Side-chain recognition between a minibinder and an alpha/beta hydrolase-like domain

The target is a KANL3/Tex30 alpha/beta hydrolase-like domain-containing protein from Actinomycetota.

Target sequence, possibly one domain of the protein: MIAGVVLFPGAGTSASHQSLIAIETAINSASTKIKVARCDFEYRKAGKSFPDKTPVLIETVRKAITQAAHDWGCKTNQIVIGGRSMGGRMCSMAVANTENELEVAGLVCVCYPLHPPKQPSKLRSEHLPRVTAPTLFISGTRDEFGTVEELTAATLPMNNKKHVWIDGARHDLKNRDVEVGEIIANWIVDL

Starting minibinder, 90 residues: MTGKELFKSLSDEQQDRLLWQFVAIKEDSDGGDFKKEYKKLRKKGLSEKEAYKKAYKKLFGDLDVSEADENLLLDLFYEQAKKQMPELFK

Modelled complex:
């Protein structure tokens, strides 16, 4: 069963962002057995504003889940990883890596940033078919980084995914953090 | 006021958007649309900084700030690009 959850923030925020705290709160309300860690990327810990290169970000995800498994006395395949925006995307890339495999219990992508604004052909989805773990995508229907149609199409090759759409919400999911956290917690306890 | 100070004063959403755009440029630096536009502007005689800033605005549009603030932010992002993406400027 699920032993824990490891969460990462977006590029401009930290592990203390209300979106991640709301997820942790909802999980703690739904289960006394599931542990939660909210993790910062290295550039954030160093007080820097600009993200490290992608391989460094992915390595932080791998180290964090490995450390969490050790600290919690479990295996990584009992841990759900995920995050908001860039954080979720980095998690998806970590578990999609076929040369350095990482088995997880599930993946959560909040506001998956499919493409840069105004550049819908620049999809960040090539790795997604290699993600075999159960995956939850939660995004606003007005998200500038990917429409309902675009993200649905980009994830079609994934065999084990679920989409939850937050009607009217943009990339920031303004005022919807509690609702989103509860959806995620319920999905996790049903895994 | 420095570009760094200005950036830190922006909302979380604006910081996320700008940083994600920077990540997108990093990922595209080896032959993507940003590099193509940057190189085109360099051939027209623009400096490295001005070509970077103009290519940025063409691909991502104007920022939702004053023109003076936009210049400070784009100068900051250009300096970070010089550090993190030296290959773009070869």
């Amino acid at each position: 069963m699920i032993a824990g959850v490891v969460l990462f923030p977006g590029a401009g925020t930290s592990a203390s962002h209300q979106s991640l705290i709301a997820i942790e709160t909802a999980i703690n309300s739904a289960s006394t057995k599931i542990k939660v860690a909210r993790c910062d990327f290295e550039y954030r810990k160093a007080g820097k504003s600009f993200p490290d290169k992608t391989p460094v970000l992915i390595e932080t995800v791998r180290k964090a889940i490995t450390q969490a498994a050790h600290d919690w006395g479990c295996k990584t395949n009992q841990i759900v990883i995920g995050g908001r925006s860039m954080g979720g995307r980095m998690c998806s890339m970590a578990v999609a890596n076929t040369e350095n495999e990482l088995e997880v219990a599930g993946l959560v992508c909040v506001c998956y940033p499919l493409h840069p604004p105004k550049q819908p052909s620049k999809l960040r989805s090539e790795h997604l078919p290699r993600v075999t773990a159960p995956t939850l995508f939660i995004s606003g229907t007005r998200d500038e980084f990917g429409t309902v149609e675009e993200l649905t199409a980009a994830t079609l090759p994934m065999n084990n995914k679920k989409h939850v759409w937050i009607d009217g919400a943009r990339h920031d999911l303004k005022n919807r953090d509690v609702e989103v956290g509860e959806i995620i917690a319920n999905w996790i306890v049903d895994l | 006021m420095t570009g760094k100070e200005l950036f830190k004063s922006l909302s979380d959403e604006q910081q996320d958007r700008l940083l994600w755009q920077f990540v997108a440029i990093k990922e595209d630096s080896d032959g993507g649309d940003f590099k193509k536009e940057y190189k085109k502007l360099r051939k027209k005689g623009l400096s490295e900084k001005e070509a970077y800033k103009k290519a940025y605005k063409k691909l991502f549009g104007d920022l939702d700030v004053s023109e003076a603030d936009e210049n400070l932010l784009l100068d900051l992002f250009y300096e970070q690009a010089k550090k993190q993406m030296p290959e773009l400027f070869k």

Every structure and every effect on binding described here is a computational prediction, not a measurement.

The L19M/G32W double substitution is predicted to reduce affinity sharply. Binder L19, on helix 2, rests against target A11, F50 and P51, while G32 lies in a loop without lasting target contact. The mutant has no reliably placed complex, and neither mutation can be blamed separately. The starting sequence remains the working design.

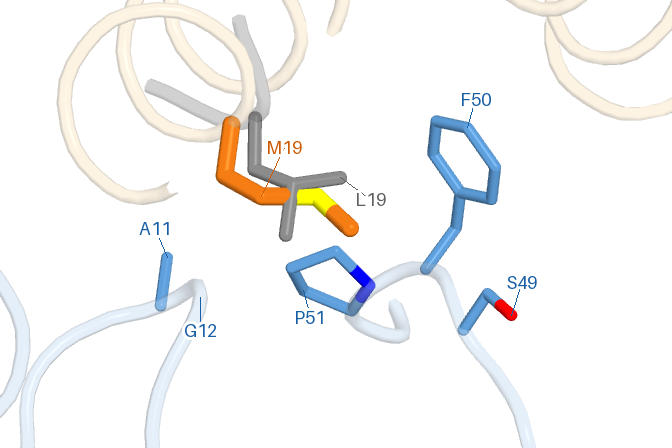
L19M beside target A11, G12, S49, F50 and P51, with the old side chain in gray, the new one in orange and target residues in blue. Dashes in these pictures mark polar contacts in a single prediction; a bond that most other predictions lack is treated as absent in the text.

The E13S mutant is classed as affinity-reducing in the prediction. Binder E13, on helix 2, lies near the like charges of target E144 and D172, whereas serine only grazes D172. Removing a repulsion would be expected to help, so these contacts do not explain the loss. E13 stays.

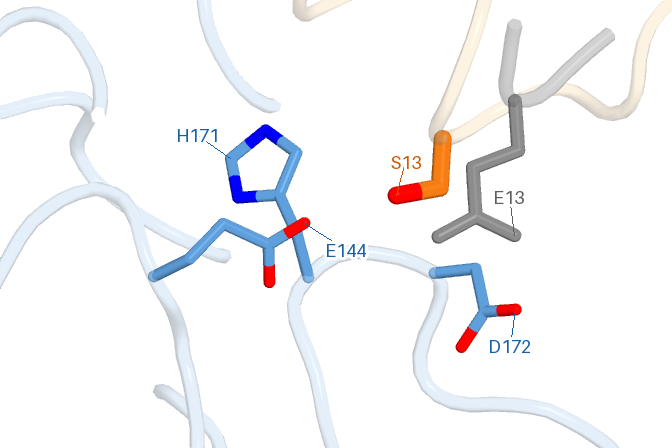
E13S with target E144, H171 and D172.

Against the working design, A24R/L76M is predicted to give a much poorer binder. Binder A24 on helix 2 sits against target P116, and L76 on helix 5 against target F50. The mutant's position on the target is uncertain. Arginine may be too large for the alanine's place, but its effect cannot be separated from that of methionine. Both are dropped.

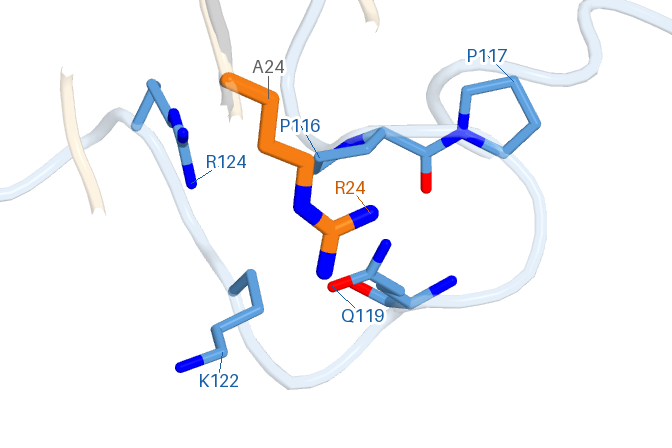
A24R, laid onto the earlier design's pose, with target P116, P117, Q119, K122 and R124.

The Q84Y substitution greatly lowers predicted affinity and is set aside. Binder Q84, on helix 5, only brushes target F50, P51 and K53, yet tyrosine leaves the model without a dependable binding mode. Such slight contacts do not account for so large a loss.

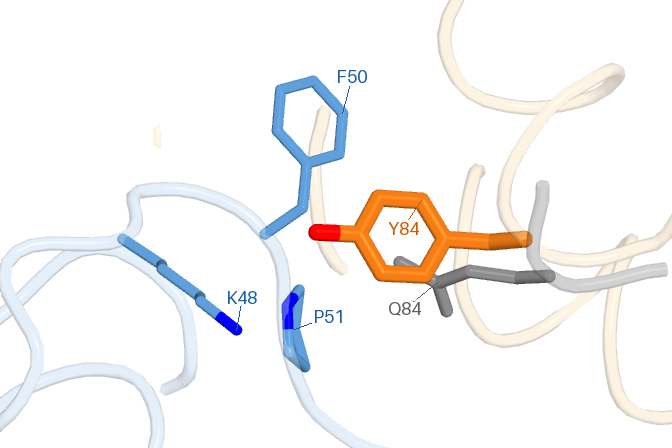
Q84Y near target K48, F50 and P51.

For D28Q, the computed verdict is a large loss of affinity. Binder D28, on helix 2, forms a salt bridge with target K122, and the glutamine mutant cannot be placed with confidence. An amide can hydrogen-bond but has no charge, which suggests that this basic stretch of the target needs an acid. D28 is retained.

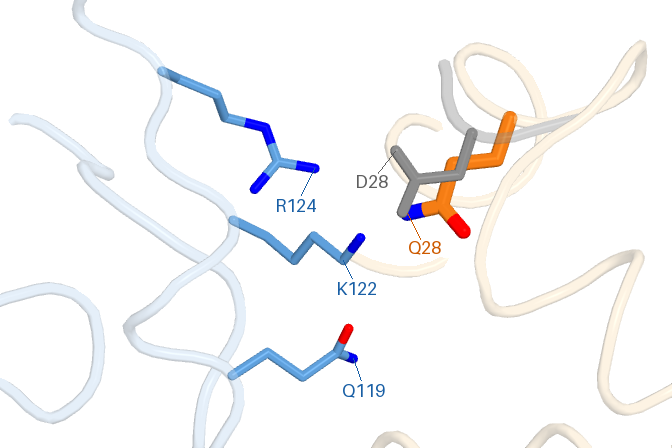
D28Q with target Q119, K122 and R124.

L19V is predicted to leave the binder far weaker than the working design. With valine, no convincing complex emerges. Shorter and branched next to the backbone, it probably cannot reproduce leucine's fit against target A11, F50 and P51. Leucine stays.

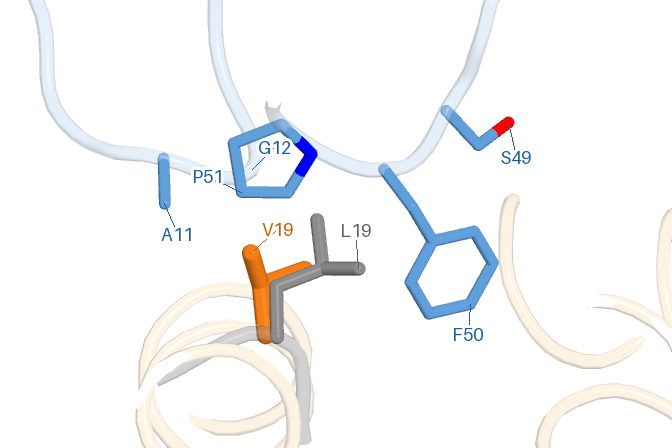
L19V beside target A11, G12, S49, F50 and P51.

The F22H substitution reduces modelled affinity and is not kept. Both rings at this helix 2 position lie against target F50, but the smaller, more polar histidine is probably a poorer partner for a phenyl ring. Binder D33 also loses its packing against target K122.

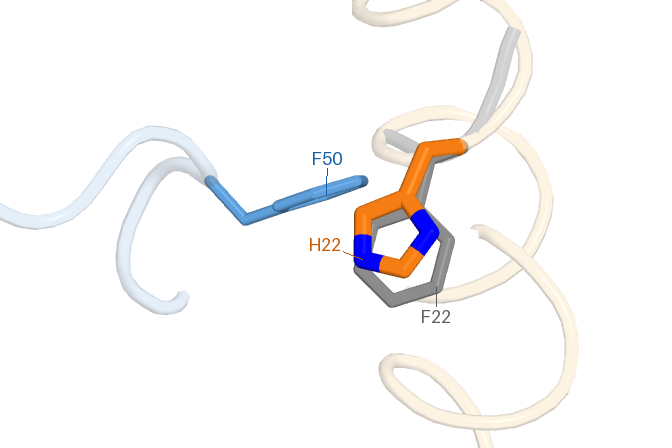
F22H against target F50.

The prediction classes R17F as strongly affinity-reducing. Binder R17, on helix 2, leans on target P117, and the mutant has no well-defined placement. A rigid, uncharged ring may be a poor substitute for a flexible cation near target E144. Arginine remains.

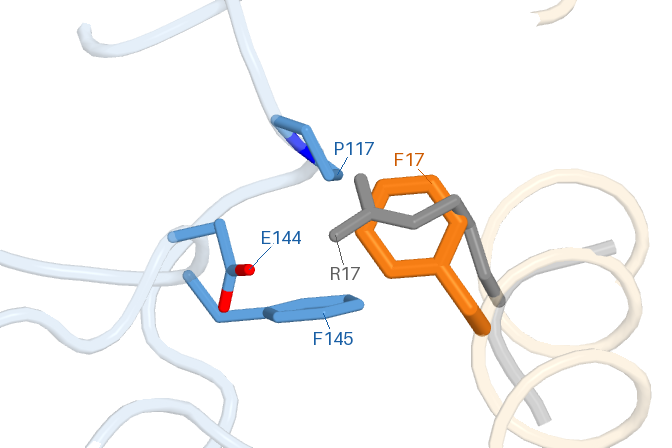
R17F with target P117, E144 and F145.

Against the working design, W20Y is predicted to give a better binder. Tryptophan, in the middle of helix 2, packs against target R89, P113, P116, R124 and F145. Tyrosine keeps R89, P113 and F145, reaches M86, and hydrogen-bonds to R89 and the P113 backbone. The site appears to favor a smaller ring with a polar tip. Binder E27, L59 and F60 also gain packing against target T54, Q119 and P116, respectively. This mutant becomes the working design.

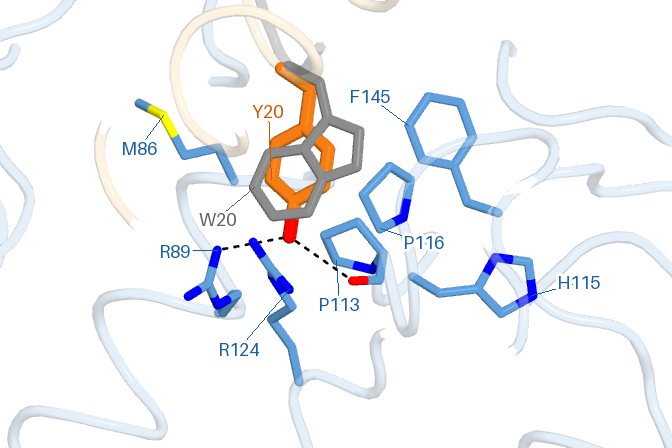
W20Y among target M86, R89, P113, H115, P116, R124 and F145.

The D16E substitution markedly reduces predicted affinity. Binder D16, on helix 2, hydrogen-bonds to the backbone of target A11 and G12 and pairs with target R84. Glutamate keeps the backbone bonds, adds a bond to S85 and packs against G10, A11, S85 and H171, but loses the R84 salt bridge. Binder A24, E27 and D28 also lose contacts with target P116, T54 and R124, respectively. In this setting the longer acid may unseat the helix, and it is not adopted.

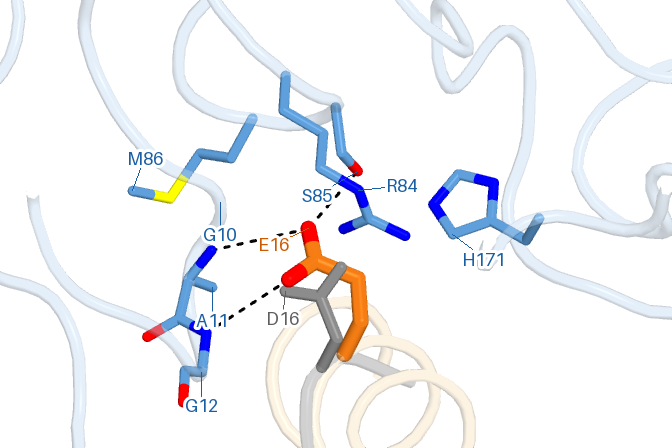
D16E with target G10, A11, G12, R84, S85, M86 and H171.

Q21D is classed by the calculation as a large loss of affinity. Binder Q21, on helix 2, makes only glancing contact with target P117. Aspartate has no lasting contact, and the binder adopts a different pose, a shift that the local contacts leave unexplained. Q21 stays.

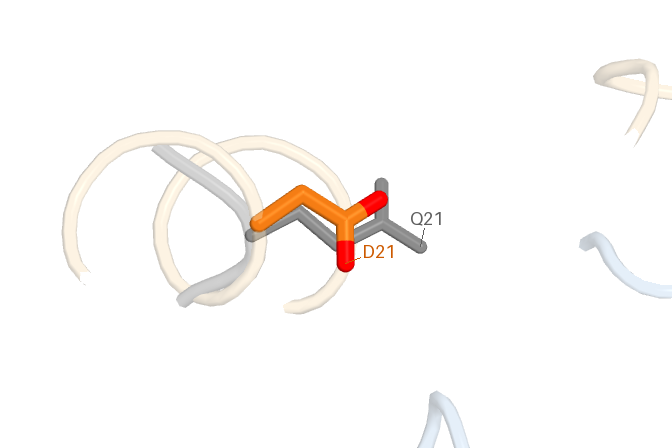
Q21D, with the old binder laid onto the new pose and no target residue close enough to be drawn.

E13R is predicted to leave binding essentially unchanged. Arginine replaces the repulsion from target D172 with a salt bridge to target E144, but approaches the like charge of target R170. Binder Y20 gains packing against target H115 and P116, while binder R17 loses its own bridge to E144, and D16 and L19 lose contacts with target G12 and P51. Gains and losses seem to cancel, and the working design stands.

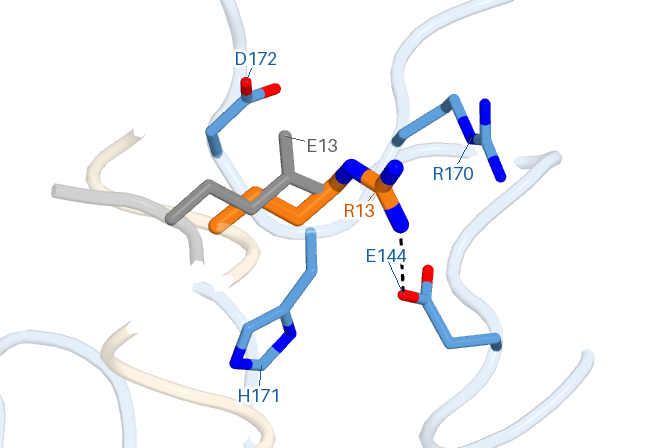
E13R with target E144, R170, H171 and D172.

The K26R substitution enhances predicted affinity. At this helix 2 position, both residues hydrogen-bond to the backbone of target P51 and D52, and arginine also packs against K53. Its broad guanidinium group may suit this loop better than a lysine amine. Binder Y20 gains target H115 and P116 while giving up M86 and its bond to R89, and binder E27 loses its packing on target T54. The working design now carries W20Y/K26R.

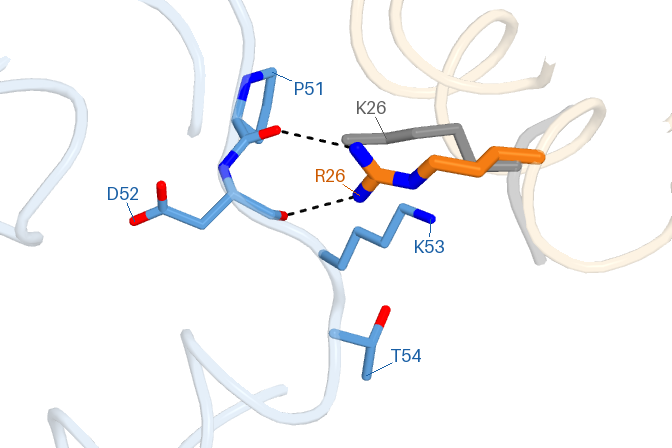
K26R beside target P51, D52, K53 and T54.

The L19I mutant falls in the strongly affinity-reducing class of predictions. Isoleucine keeps leucine's contacts with target A11 and F50 and adds P51, while binder Y20 loses target H115. These changes hardly explain the size of the loss. Like valine, isoleucine branches beside the backbone, so shape probably matters more here than hydrophobicity alone. L19 is kept.

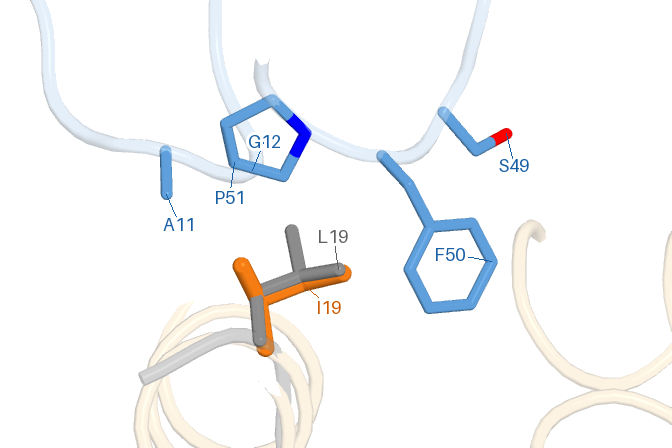
L19I beside target A11, G12, S49, F50 and P51.

Against the working design, Y20E/Q80F is predicted to give a poorer binder. Binder E20 still meets target P113 and F145 and gains a salt bridge and a backbone hydrogen bond with R124, but loses H115, P116 and the bond to the P113 backbone. On helix 5, binder F80 lies against target F50, as glutamine does. Losing the tyrosine ring is a plausible cause, but neither mutation is tested alone, and neither is kept.

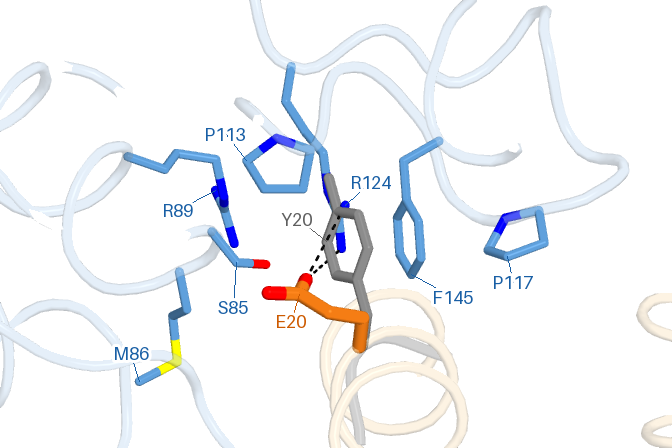
Y20E with target S85, M86, R89, P113, P117, R124 and F145.

The E13S substitution, now on the W20Y/K26R background, is neutral for predicted affinity. Here binder E13 lies near the acidic target residues E144 and D172 but also pairs with target R170. Serine sheds both attraction and repulsion while still touching D172, which may be an even trade. Its earlier cost evidently depends on context. The working design is unchanged.

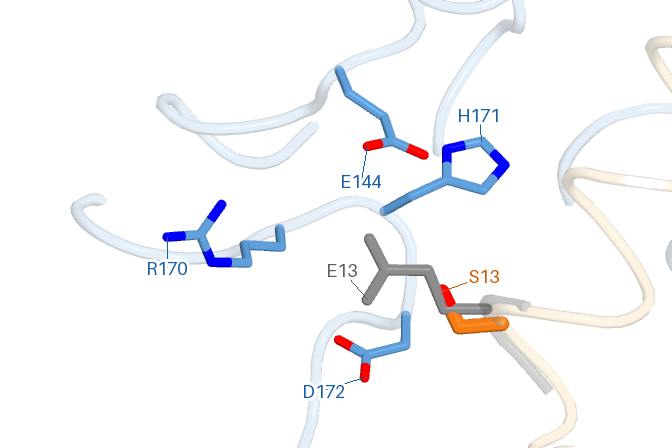
E13S with target E144, R170, H171 and D172.

The E13S/D16E mutant is classed as affinity-enhancing in the prediction. Binder S13 only skims target D172. Binder E16 lacks aspartate's bond to the target G12 backbone but this time keeps the R84 salt bridge, and binder D12 loses a hydrogen bond to target H17. The contacts show no obvious source for the gain. Since E13S alone is neutral here, D16E seems to be needed, but whether S13, R26 or both reverse its earlier penalty is unresolved. Both mutations are carried forward.

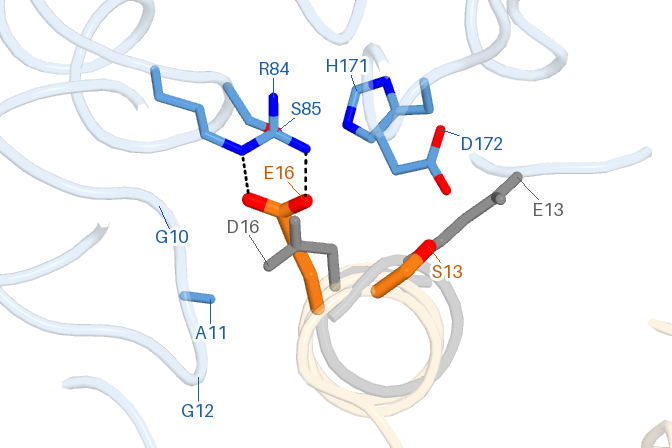
E13S/D16E with target G10, A11, G12, R84, S85, H171 and D172.

The best design overall is E13S/D16E/W20Y/K26R, which has a confidently modelled interface and is predicted to bind far better than the start.

Final sequence: MTGKELFKSLSDSQQERLLYQFVAIREDSDGGDFKKEYKKLRKKGLSEKEAYKKAYKKLFGDLDVSEADENLLLDLFYEQAKKQMPELFK

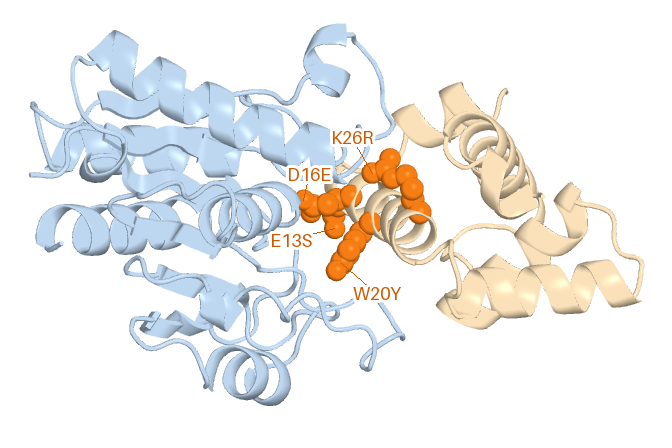
The whole final complex, with the target in pale blue, the binder in pale orange and side chains that differ from the start as orange spheres.

The predictions favor an interface carried mainly by binder helix 2. Target F50 and P51 call for nonpolar partners: leucine at binder position 19 and phenylalanine at 22, supported by V23, L76 and F77. The target surface formed by P113, H115, P116 and F145 favors tyrosine at binder position 20, which combines ring packing with a backbone hydrogen bond, and the small A24 sits alongside.

Among charged residues, the predictions favor arginine at binder position 26 for the target P51 to K53 loop, and at 17 for target P117, E144 and F145. Binder acids at 27, 28 and 33 meet the basic target residues R89, R124 and K122. Position 16 does best with an acid that holds target R84, glutamate being favored only in the company of S13 and R26.

The changes to avoid, by these predictions, are valine or isoleucine at binder position 19, histidine at 22, phenylalanine at 17 and removal of the charge at 28. Even lightly engaged positions carry risk, as Q21D and Q84Y show, and a mutation's predicted effect on one background may not hold on another.